The surface that this minibinder covers belongs to a 2OG-Fe(II) oxygenase. It is built mostly from beta strands, whose aromatic and aliphatic side chains lie among loops and several arginines. The binder is a helical protein of 93 residues. All structures and binding effects here are computed estimates, and only experiments could confirm them.

The target's sequence is MFNWEPGRQGTGYEKLKIWNRWRYFSQFKWDIYLLRYPTGSGIPKHRDPVPKHRHYRLNIYLRNAKAGGVPEHDGAIISNRFFTLFRPDIHEHSVSTVTVGTRYVLSIGLSKLVVE

The binder starts as QSRRSRDTREFRSFFRQFLRDISEFAPELNADEFDAFFDNVTEEQAEAEFEDVVDAFIDSIESGDDDDDTGELLLEIFLFVLAKVYVRFIKKQ

In silico complex, binder last:
């Protein structure tokens, strides 16, 4: 029914594309993913640069794992127990290994092409 | 902290553009439901209703149930998130 895809890092987390708007000549793009982190999954510290774009991500914590699966961000615009808004293109971020349960995140990306 | 302030202003601009795109892309999604949800939700009620909707959505996803019901739950989550972000970052300006 749903086409879950492995996350880019190959660490066991999964993503489901909900919607996006990627127009070839548009300076503004956005995406919405549902992320699922089963037990044993996580993401090592990384950045997600997008060539020629500024990129913002709003991660909304739908369900936390019972243990592990803790997000970390080197910087954030706002962060609290319900969501984090940050720049994944310039700040490293990670999710520790989920040891009990499953973590679900609704992730909204906003990107704008910058001409420099 | 001027970088953080600039990032907040830039995010606000991007989010306003995102709302315009959603309005054009799925006008039924942004019309009466967004206005009604926004007008009638307190932050405390929204949190309680949000948890129930999230639980139902996750259960539907994991069981592989009806896509129409799953879509409606996702729409409710989406509107709730948009309302919280709008109130936090847009309306209070």
């Amino acid at each position: 029914m749903f086409n879950w895809e492995p996350g880019r890092q190959g660490t066991g987390y999964e993503k489901l594309k909900i919607w996006n708007r990627w127009r070839y000549f548009s300076q503004f793009k956005w995406d919405i993913y549902l992320l699922r982190y089963p037990t044993g999954s996580g993401i090592p510290k990384h950045r997600d640069p997008v060539p020629k774009h500024r990129h913002y991500r709003l991660n909304i914590y739908l369900r936390n794992a019972k243990a592990g699966g803790v997000p970390e961000h080197d910087g954030a615009i706002i962060s609290n127990r319900f969501f984090t808004l940050f720049r994944p293109d310039i700040h490293e971020h990670s999710v520790s290994t989920v040891t009990v349960g499953t973590r679900y995140v609704l992730s909204i990306g906003l990107s704008k092409l910058v001409v420099e | 902290q001027s970088r953080r302030s600039r990032d907040t202003r830039e995010f606000r601009s991007f989010f306003r553009q995102f709302l315009r795109d959603i309005s054009e892309f799925a006008p039924e999604l942004n019309a009466d439901e967004f206005d009604a949800f926004f007008d009638n939700v307190t932050e405390e009620q929204a949190e309680a209703e949000f948890e129930d909707v999230v639980d139902a959505f996750i259960d539907s996803i994991e069981s592989g149930d009806d896509d129409d019901d799953t879509g409606e739950l996702l729409l409710e989550i989406f509107l709730f998130v948009l309302a919280k972000v709008y109130v936090r970052f847009i309306k209070k300006q």

Is the F15A+D55E+E62K+F89V variant predicted to bind the target more weakly than the starting design, or more strongly? More weakly, the prediction says. Neither design settles into a reliable position on the target, so there are no contacts to explain the result. The step shrinks two phenylalanines, lengthens an acid and reverses a charge, and we cannot tell which matters. The starting design remains the running best.

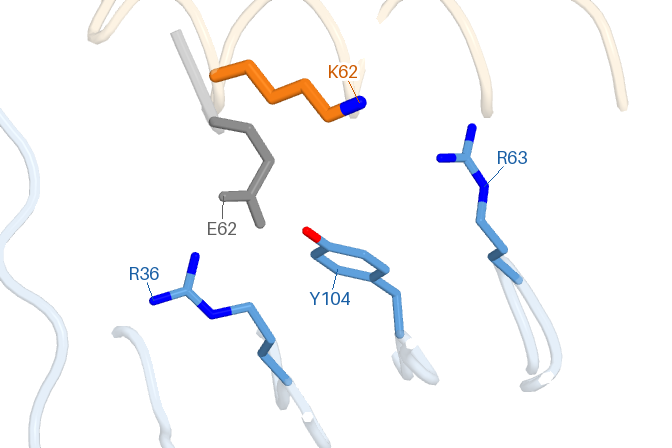
E62K is shown near the target's Arg36, Arg63 and Tyr104, with the old side chain gray, the new one orange and target residues blue. Only one of the repeated predictions is pictured each time, with dashes for its possible hydrogen bonds; the text follows the consensus of the predictions, so the two can differ.

How does F14Q compare with the running best in computed affinity? It is predicted to fall short. A polar amide replaces an aromatic ring in the binder's helix 1, which may remove useful hydrophobic surface. That is only a guess, since the placement is uncertain both before and after. The swap is dropped.

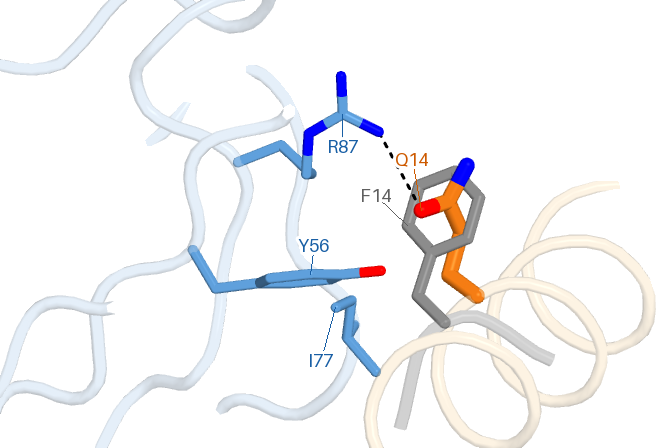
F14Q is shown with the target's Tyr56, Ile77 and Arg87, the old binder laid onto the new pose.

Is E51D harmful or helpful? Very helpful, going by the prediction. The binder now takes up a well-defined position, yet its Asp51, in helix 3, makes no lasting contact with the target. The swap keeps the charge and removes one methylene group, so any benefit is presumably indirect, and the contacts do not reveal how it arises. This becomes the running best.

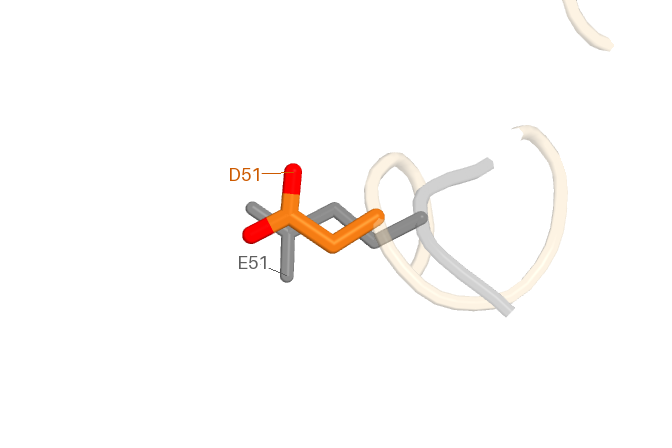
E51D is shown, with no target residue close enough to draw.

For binding, is E10R+F18L+D21L+F50W an upgrade or a downgrade? A steep predicted downgrade, and the variant has no dependable pose. In the running best, the binder's Glu10 forms a salt bridge with the target's Arg54 and a hydrogen bond with Tyr56, while the binder's Asp21 pairs in the same ways with Arg21 and Trp30. The binder's Phe18 rests against the target's Phe28, Trp30, Ile32, Ile108 and Leu110, whereas its Phe50 only grazes Ile60 and Leu62. Losing both acids and trimming a well-surrounded ring could each be costly, but this step cannot separate them.

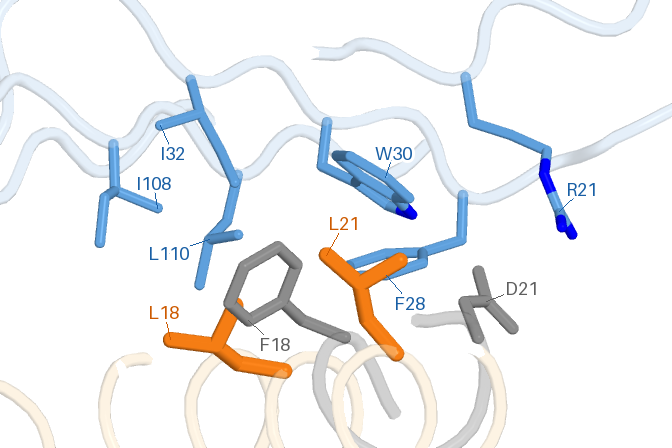
F18L and D21L are shown with the target's Arg21, Phe28, Trp30, Ile32, Ile108 and Leu110, the variant laid onto the earlier pose.

Were the binder to carry E24L, how would it fare? Likely worse than the running best. Its Glu24, in helix 1, forms a salt bridge with the target's Arg21, while leucine merely brushes Arg23. The binder's Arg6 also ends up near the target's Arg54, bringing two positive charges together. Both changes plausibly count against the swap, and Glu24 stays.

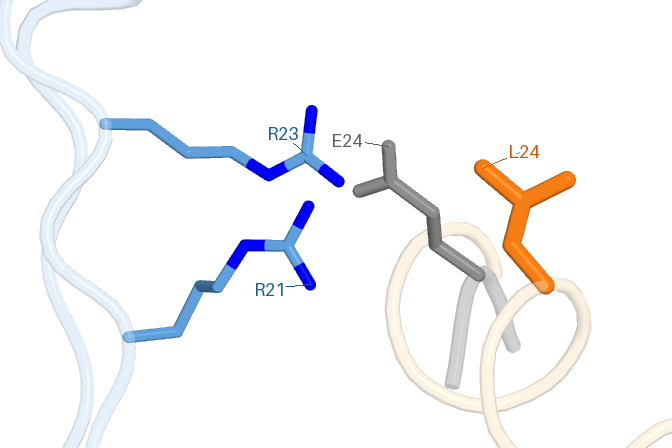
E24L is shown beside the target's Arg21 and Arg23.

What does F57M+E62Q+R88H+F89V do to binding? In the model it weakens binding sharply, leaving no trustworthy placement. Beforehand, the binder's Glu62 hydrogen-bonds to the target's Tyr104, and its Phe89 leans on Ile78. Its Arg88 only skims the target's Asn80, and its Phe57 has no consistent partner. Neutralizing the acid or shrinking the ring at 89 may loosen helices 3 and 4 from the target, though neither is tested alone.

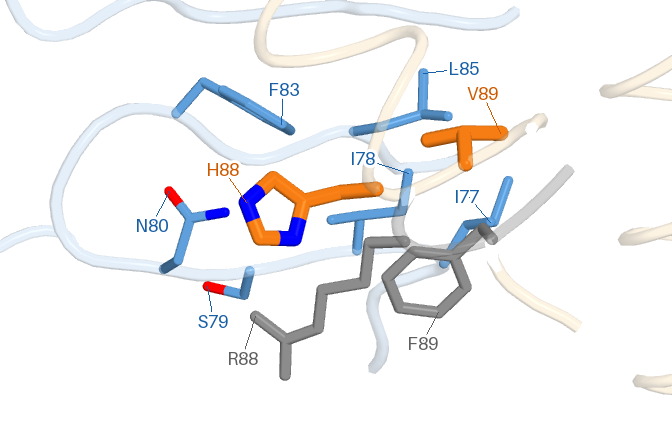
F89V and R88H are shown with the target's Ile77, Ile78, Ser79, Asn80, Phe83 and Leu85, the variant laid onto the earlier pose.

Is F14L+A26Y+D66A+L75H predicted to bind more weakly or more strongly? Much more strongly, by the computed estimate. The binder's Leu14 keeps the same target neighbors as the phenylalanine had: Phe28, Tyr56, Leu110 and Lys112. Its Ala66 touches the target's Phe2, as the aspartate did, and positions 26 and 75 have no regular contact before or after.

The contacts change elsewhere. The binder's Asp7 now lies against the target's Arg87, its Glu62 rests on Tyr104, and its Glu10 trades packing with Arg54 for packing with Lys112. Perhaps the smaller leucine lets helix 1 seat differently, but no single swap can take the credit. All four enter the new running best.

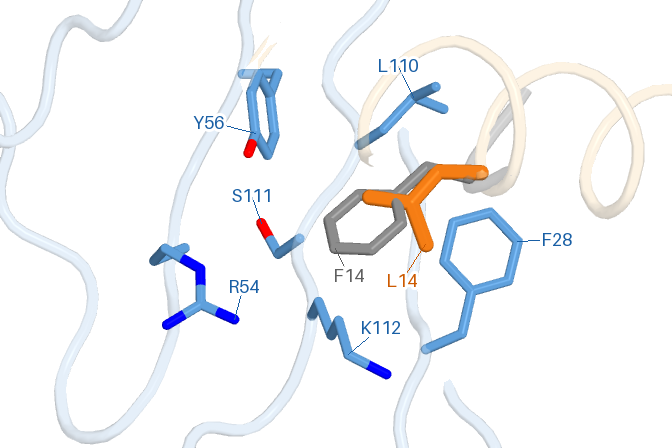
F14L is shown among the target's Phe28, Arg54, Tyr56, Leu110, Ser111 and Lys112.

How does L14F+D21E+V54A+V81F measure up in modelled affinity? It is expected to fall far short, and the binder shifts on the target. The restored Phe14 reaches the target's Trp30 but leaves Tyr56, which the binder's Asp7 loses too. The binder's Glu21 forms salt bridges with the target's Arg21 and Arg23 but gives up the hydrogen bond to Trp30. Its Ala54 still meets the target's Leu62, and its Phe81 keeps Ile60 while exchanging Leu106 for Leu58 and Phe83. The bulkier side chains may push the binder out of register, and the new contacts apparently do not make up for it.

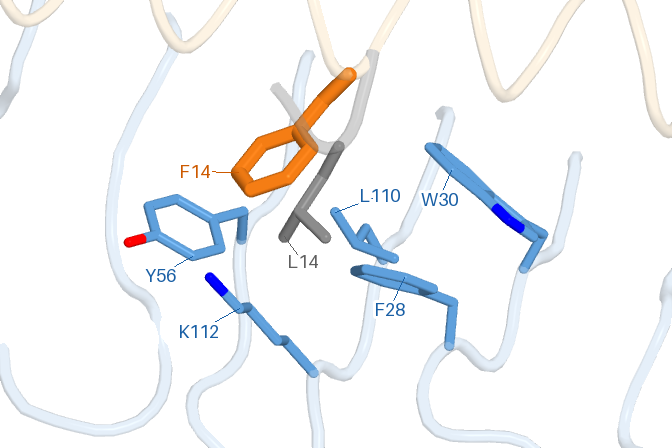
L14F is shown with the target's Phe28, Trp30, Tyr56, Leu110 and Lys112.

Does R4Y+F18Q+I22V+F25N harm or help? It does great harm to predicted binding, and the pose becomes uncertain. The binder's Arg4 has only glancing contact with the target's Ala76 and Ile77, but Phe18, Ile22 and Phe25 form a hydrophobic stripe along helix 1. The first fills the patch around the target's Phe28, the second touches Trp19 and Trp30, and the third lies on Trp19. Two amides and a shorter valine probably cover these rings poorly.

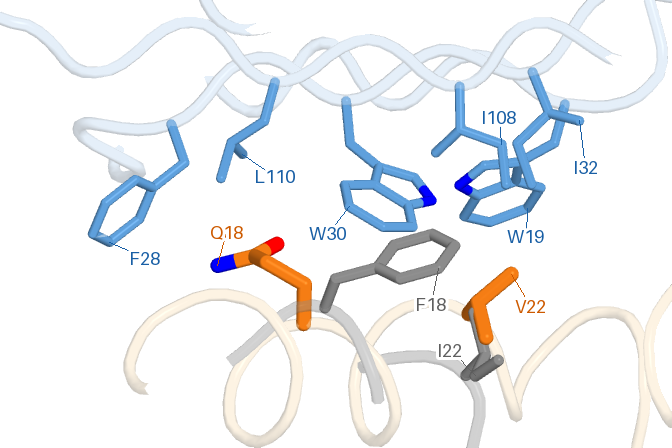
F18Q and I22V are shown with the target's Trp19, Phe28, Trp30, Ile32, Ile108 and Leu110.

Is D21Y+E24W+T70L+K84I an upgrade or a downgrade? A large downgrade, as modelled. The binder's Tyr21 still lies against the target's Arg21, but the salt bridge is gone, along with the hydrogen bond and packing to Trp30. Position 24 has no stable partner on either side of this step. The binder's Leu70 touches the target's Phe2, as threonine did, while its Ile84 loses the lysine's contact with Phe82. The missing aspartate is a reasonable suspect, though it is one swap among four.

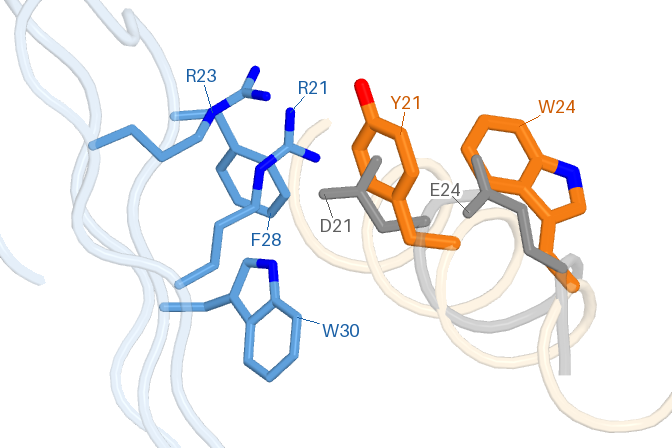
D21Y and E24W are shown with the target's Arg21, Arg23, Phe28 and Trp30.

How would a binder carrying R4N+L14Q+F57Y+I61T fare? Likely far worse, with no convincing position on the target. Besides altering the lightly engaged Arg4, the step adds polar groups at three hydrophobic contacts. The binder's Leu14 sits by the target's Phe28 and Leu110, its Phe57 against Phe2 and Leu34, and its Ile61 against Phe2 and Tyr104. Burying amides or hydroxyls without partners costs energy, which could explain the result and would fit the earlier outcome with glutamine at 14.

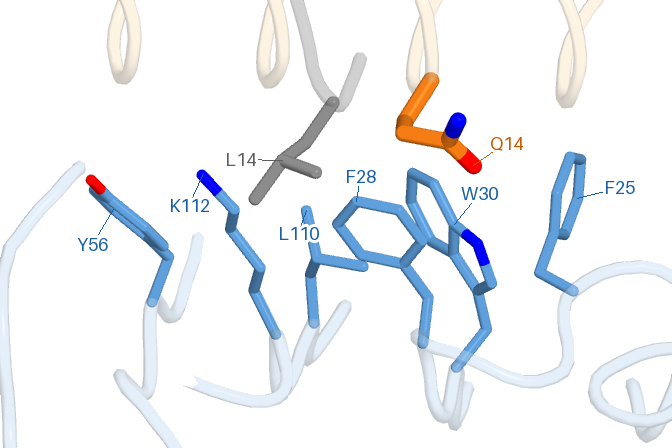
L14Q is shown with the target's Phe25, Phe28, Trp30, Tyr56, Leu110 and Lys112.

What does Q17R do to binding? It weakens predicted binding greatly. Glutamine and arginine at this helix 1 position both lie against the target's Phe28. Farther off, the binder's Phe50 gains contact with the target's Leu62, and its Glu62 stops packing against Tyr104. Added positive charge may be unwelcome on an arginine-rich surface, but the contacts do not account for so large a drop.

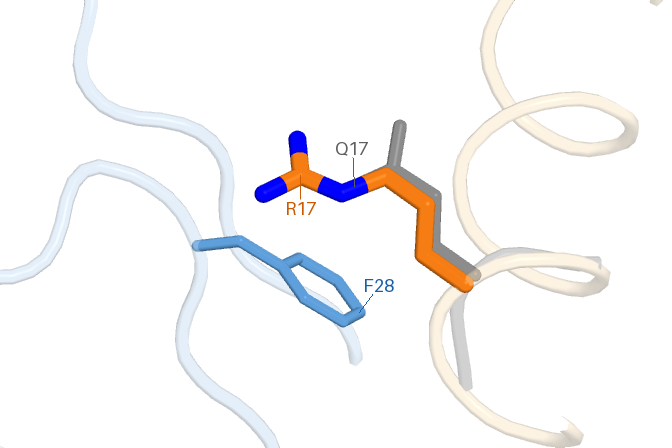
Q17R is shown beside the target's Phe28.

Is F18V expected to bind more weakly than the running best, or more strongly? More weakly, as predicted by the model. Valine still touches the target's Phe28 and Trp30 but no longer reaches Ile32, Ile108 or Leu110. Among other adjustments, the binder's Phe15 moves from the target's Leu110 to Ile108, and its Glu10 slips off Lys112. Because this swap comes alone, it gives the clearest evidence that position 18 needs a large hydrophobic side chain, consistent with the steps that included leucine or glutamine there.

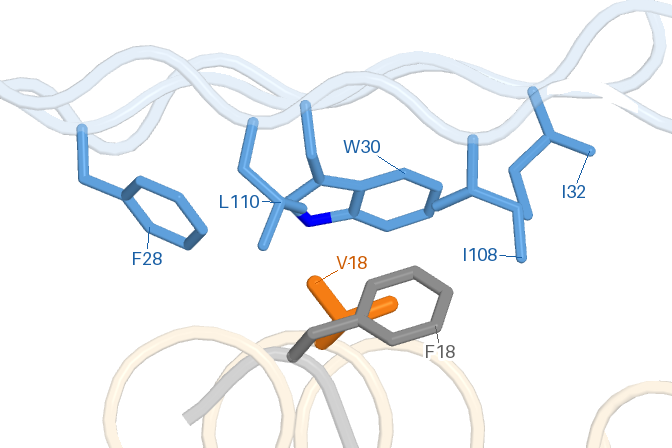
F18V is shown with the target's Phe28, Trp30, Ile32, Ile108 and Leu110.

How does the predicted affinity of F57V+E62Y+T70L+F89M compare? It is computed to fall well below that of the running best, and no reliable pose remains. The step removes the binder's rings at 57, against the target's Phe2 and Leu34, and at 89, against Ile78 and Leu85. It also replaces the acid that hydrogen-bonds to the target's Tyr104 and alters Thr70, beside Phe2. Several supports may be lost at once, so we cannot assign the blame.

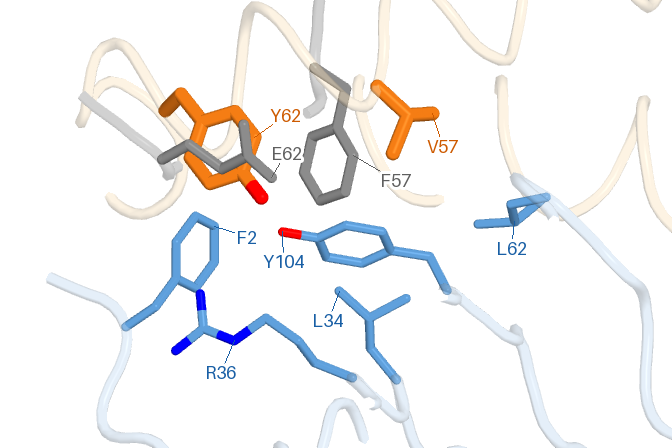
E62Y and F57V are shown with the target's Phe2, Leu34, Arg36, Leu62 and Tyr104, the variant laid onto the earlier pose.

Is V41M+G71M+F78I+K84F harmful or helpful? Helpful, according to the prediction. Loop position 41 stays clear of the target, but the other swaps reshape the face of helix 4. The binder's Met71 reaches the target's Phe2, where glycine made no lasting contact. Its Ile78 meets Ile18 and Leu106 in place of Ile32, and its Phe84 lies on Phe83, whereas lysine lay on Phe82.

Elsewhere, the binder's Glu47 picks up the target's Phe82 and its Phe50 picks up Leu62. Its Phe89 leaves Leu85 for Phe83, which its Val85 gives up, and its Glu62 loses packing with Tyr104. A better hydrophobic fit along helix 4 is a plausible explanation for the group, and all four swaps are carried forward.

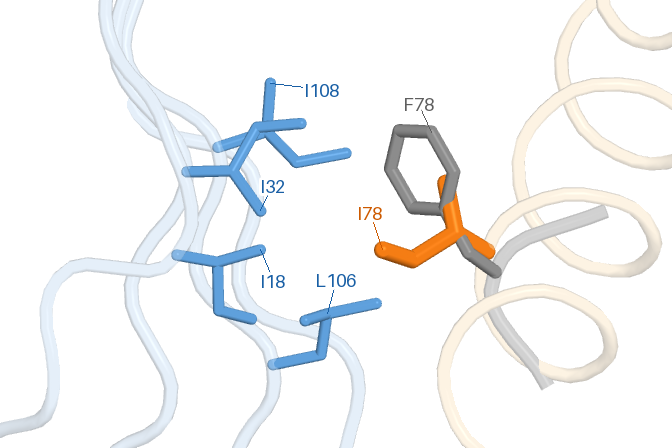
F78I is shown with the target's Ile18, Ile32, Leu106 and Ile108.

Is R88K an upgrade or a downgrade for binding? Neither; the prediction is a sideways move. Both side chains are positive, and neither holds a contact with the target from this spot in helix 4. A salt bridge appears between the binder's Glu10 and the target's Lys112, without a notable computed benefit. Arg88 stays.

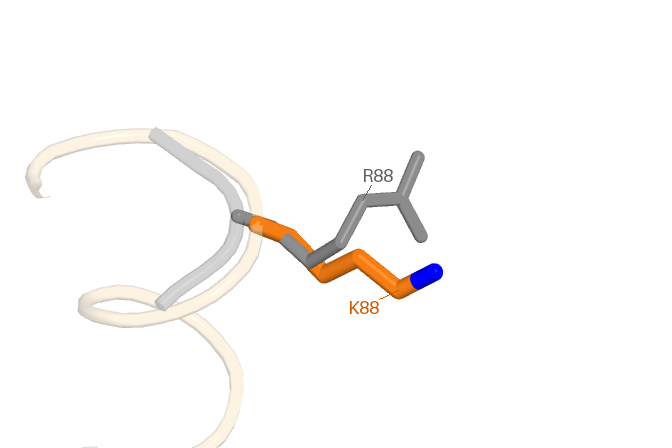
R88K is shown, with no target residue near enough to draw.

The best design overall thus carries E51D, F14L+A26Y+D66A+L75H and V41M+G71M+F78I+K84F. It has a confidently modelled interface and is predicted to bind far better than the start.

Its sequence is QSRRSRDTREFRSLFRQFLRDISEFYPELNADEFDAFFDNMTEEQAEAEFDDVVDAFIDSIESGDADDDTMELLHEIILFVLAFVYVRFIKKQ

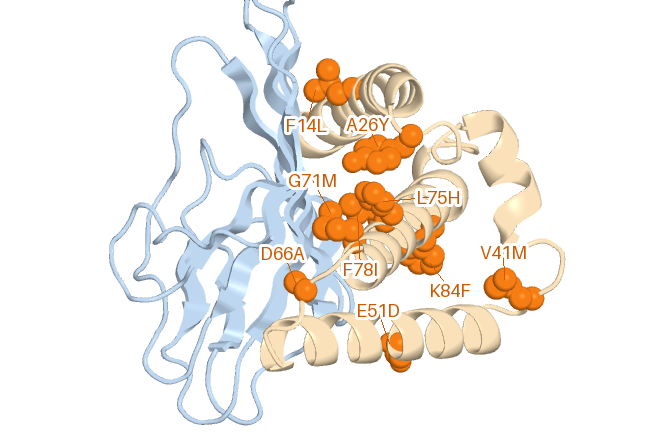
The whole final complex is shown with the target pale blue, the binder pale orange and side chains that differ from the start as orange spheres.

So what does this target want from a binder? The predictions favor a hydrophobic stripe on helix 1: a large ring at 18 for the patch around the target's Phe28, Trp30 and Leu110, leucine at 14, and nonpolar residues at 11, 15, 22 and 25. Acids flank it, with the binder's Asp7 meeting the target's Tyr56 and Arg87, Glu10 meeting Arg54 and Tyr56, and Asp21 meeting Trp30.

On helices 3 and 4, the favored design puts hydrophobic residues at 57, 61 and 71 around the target's Phe2, aliphatic ones at 78 and 81 against Leu106, and rings at 84 and 89 against Phe83. The binder's Glu47 pairs with the target's Arg81, and its Asp55 and Glu62 with Arg63. Many of these positions are changed only in groups or not at all, so their individual worth is uncertain.

The predictions argue against shrinking Phe18, placing glutamine at 14 or arginine at 17, and trading the acids near the target's arginines for hydrophobic side chains. They also favor keeping Asp51, a reminder that a residue with no steady hold on the target can still matter.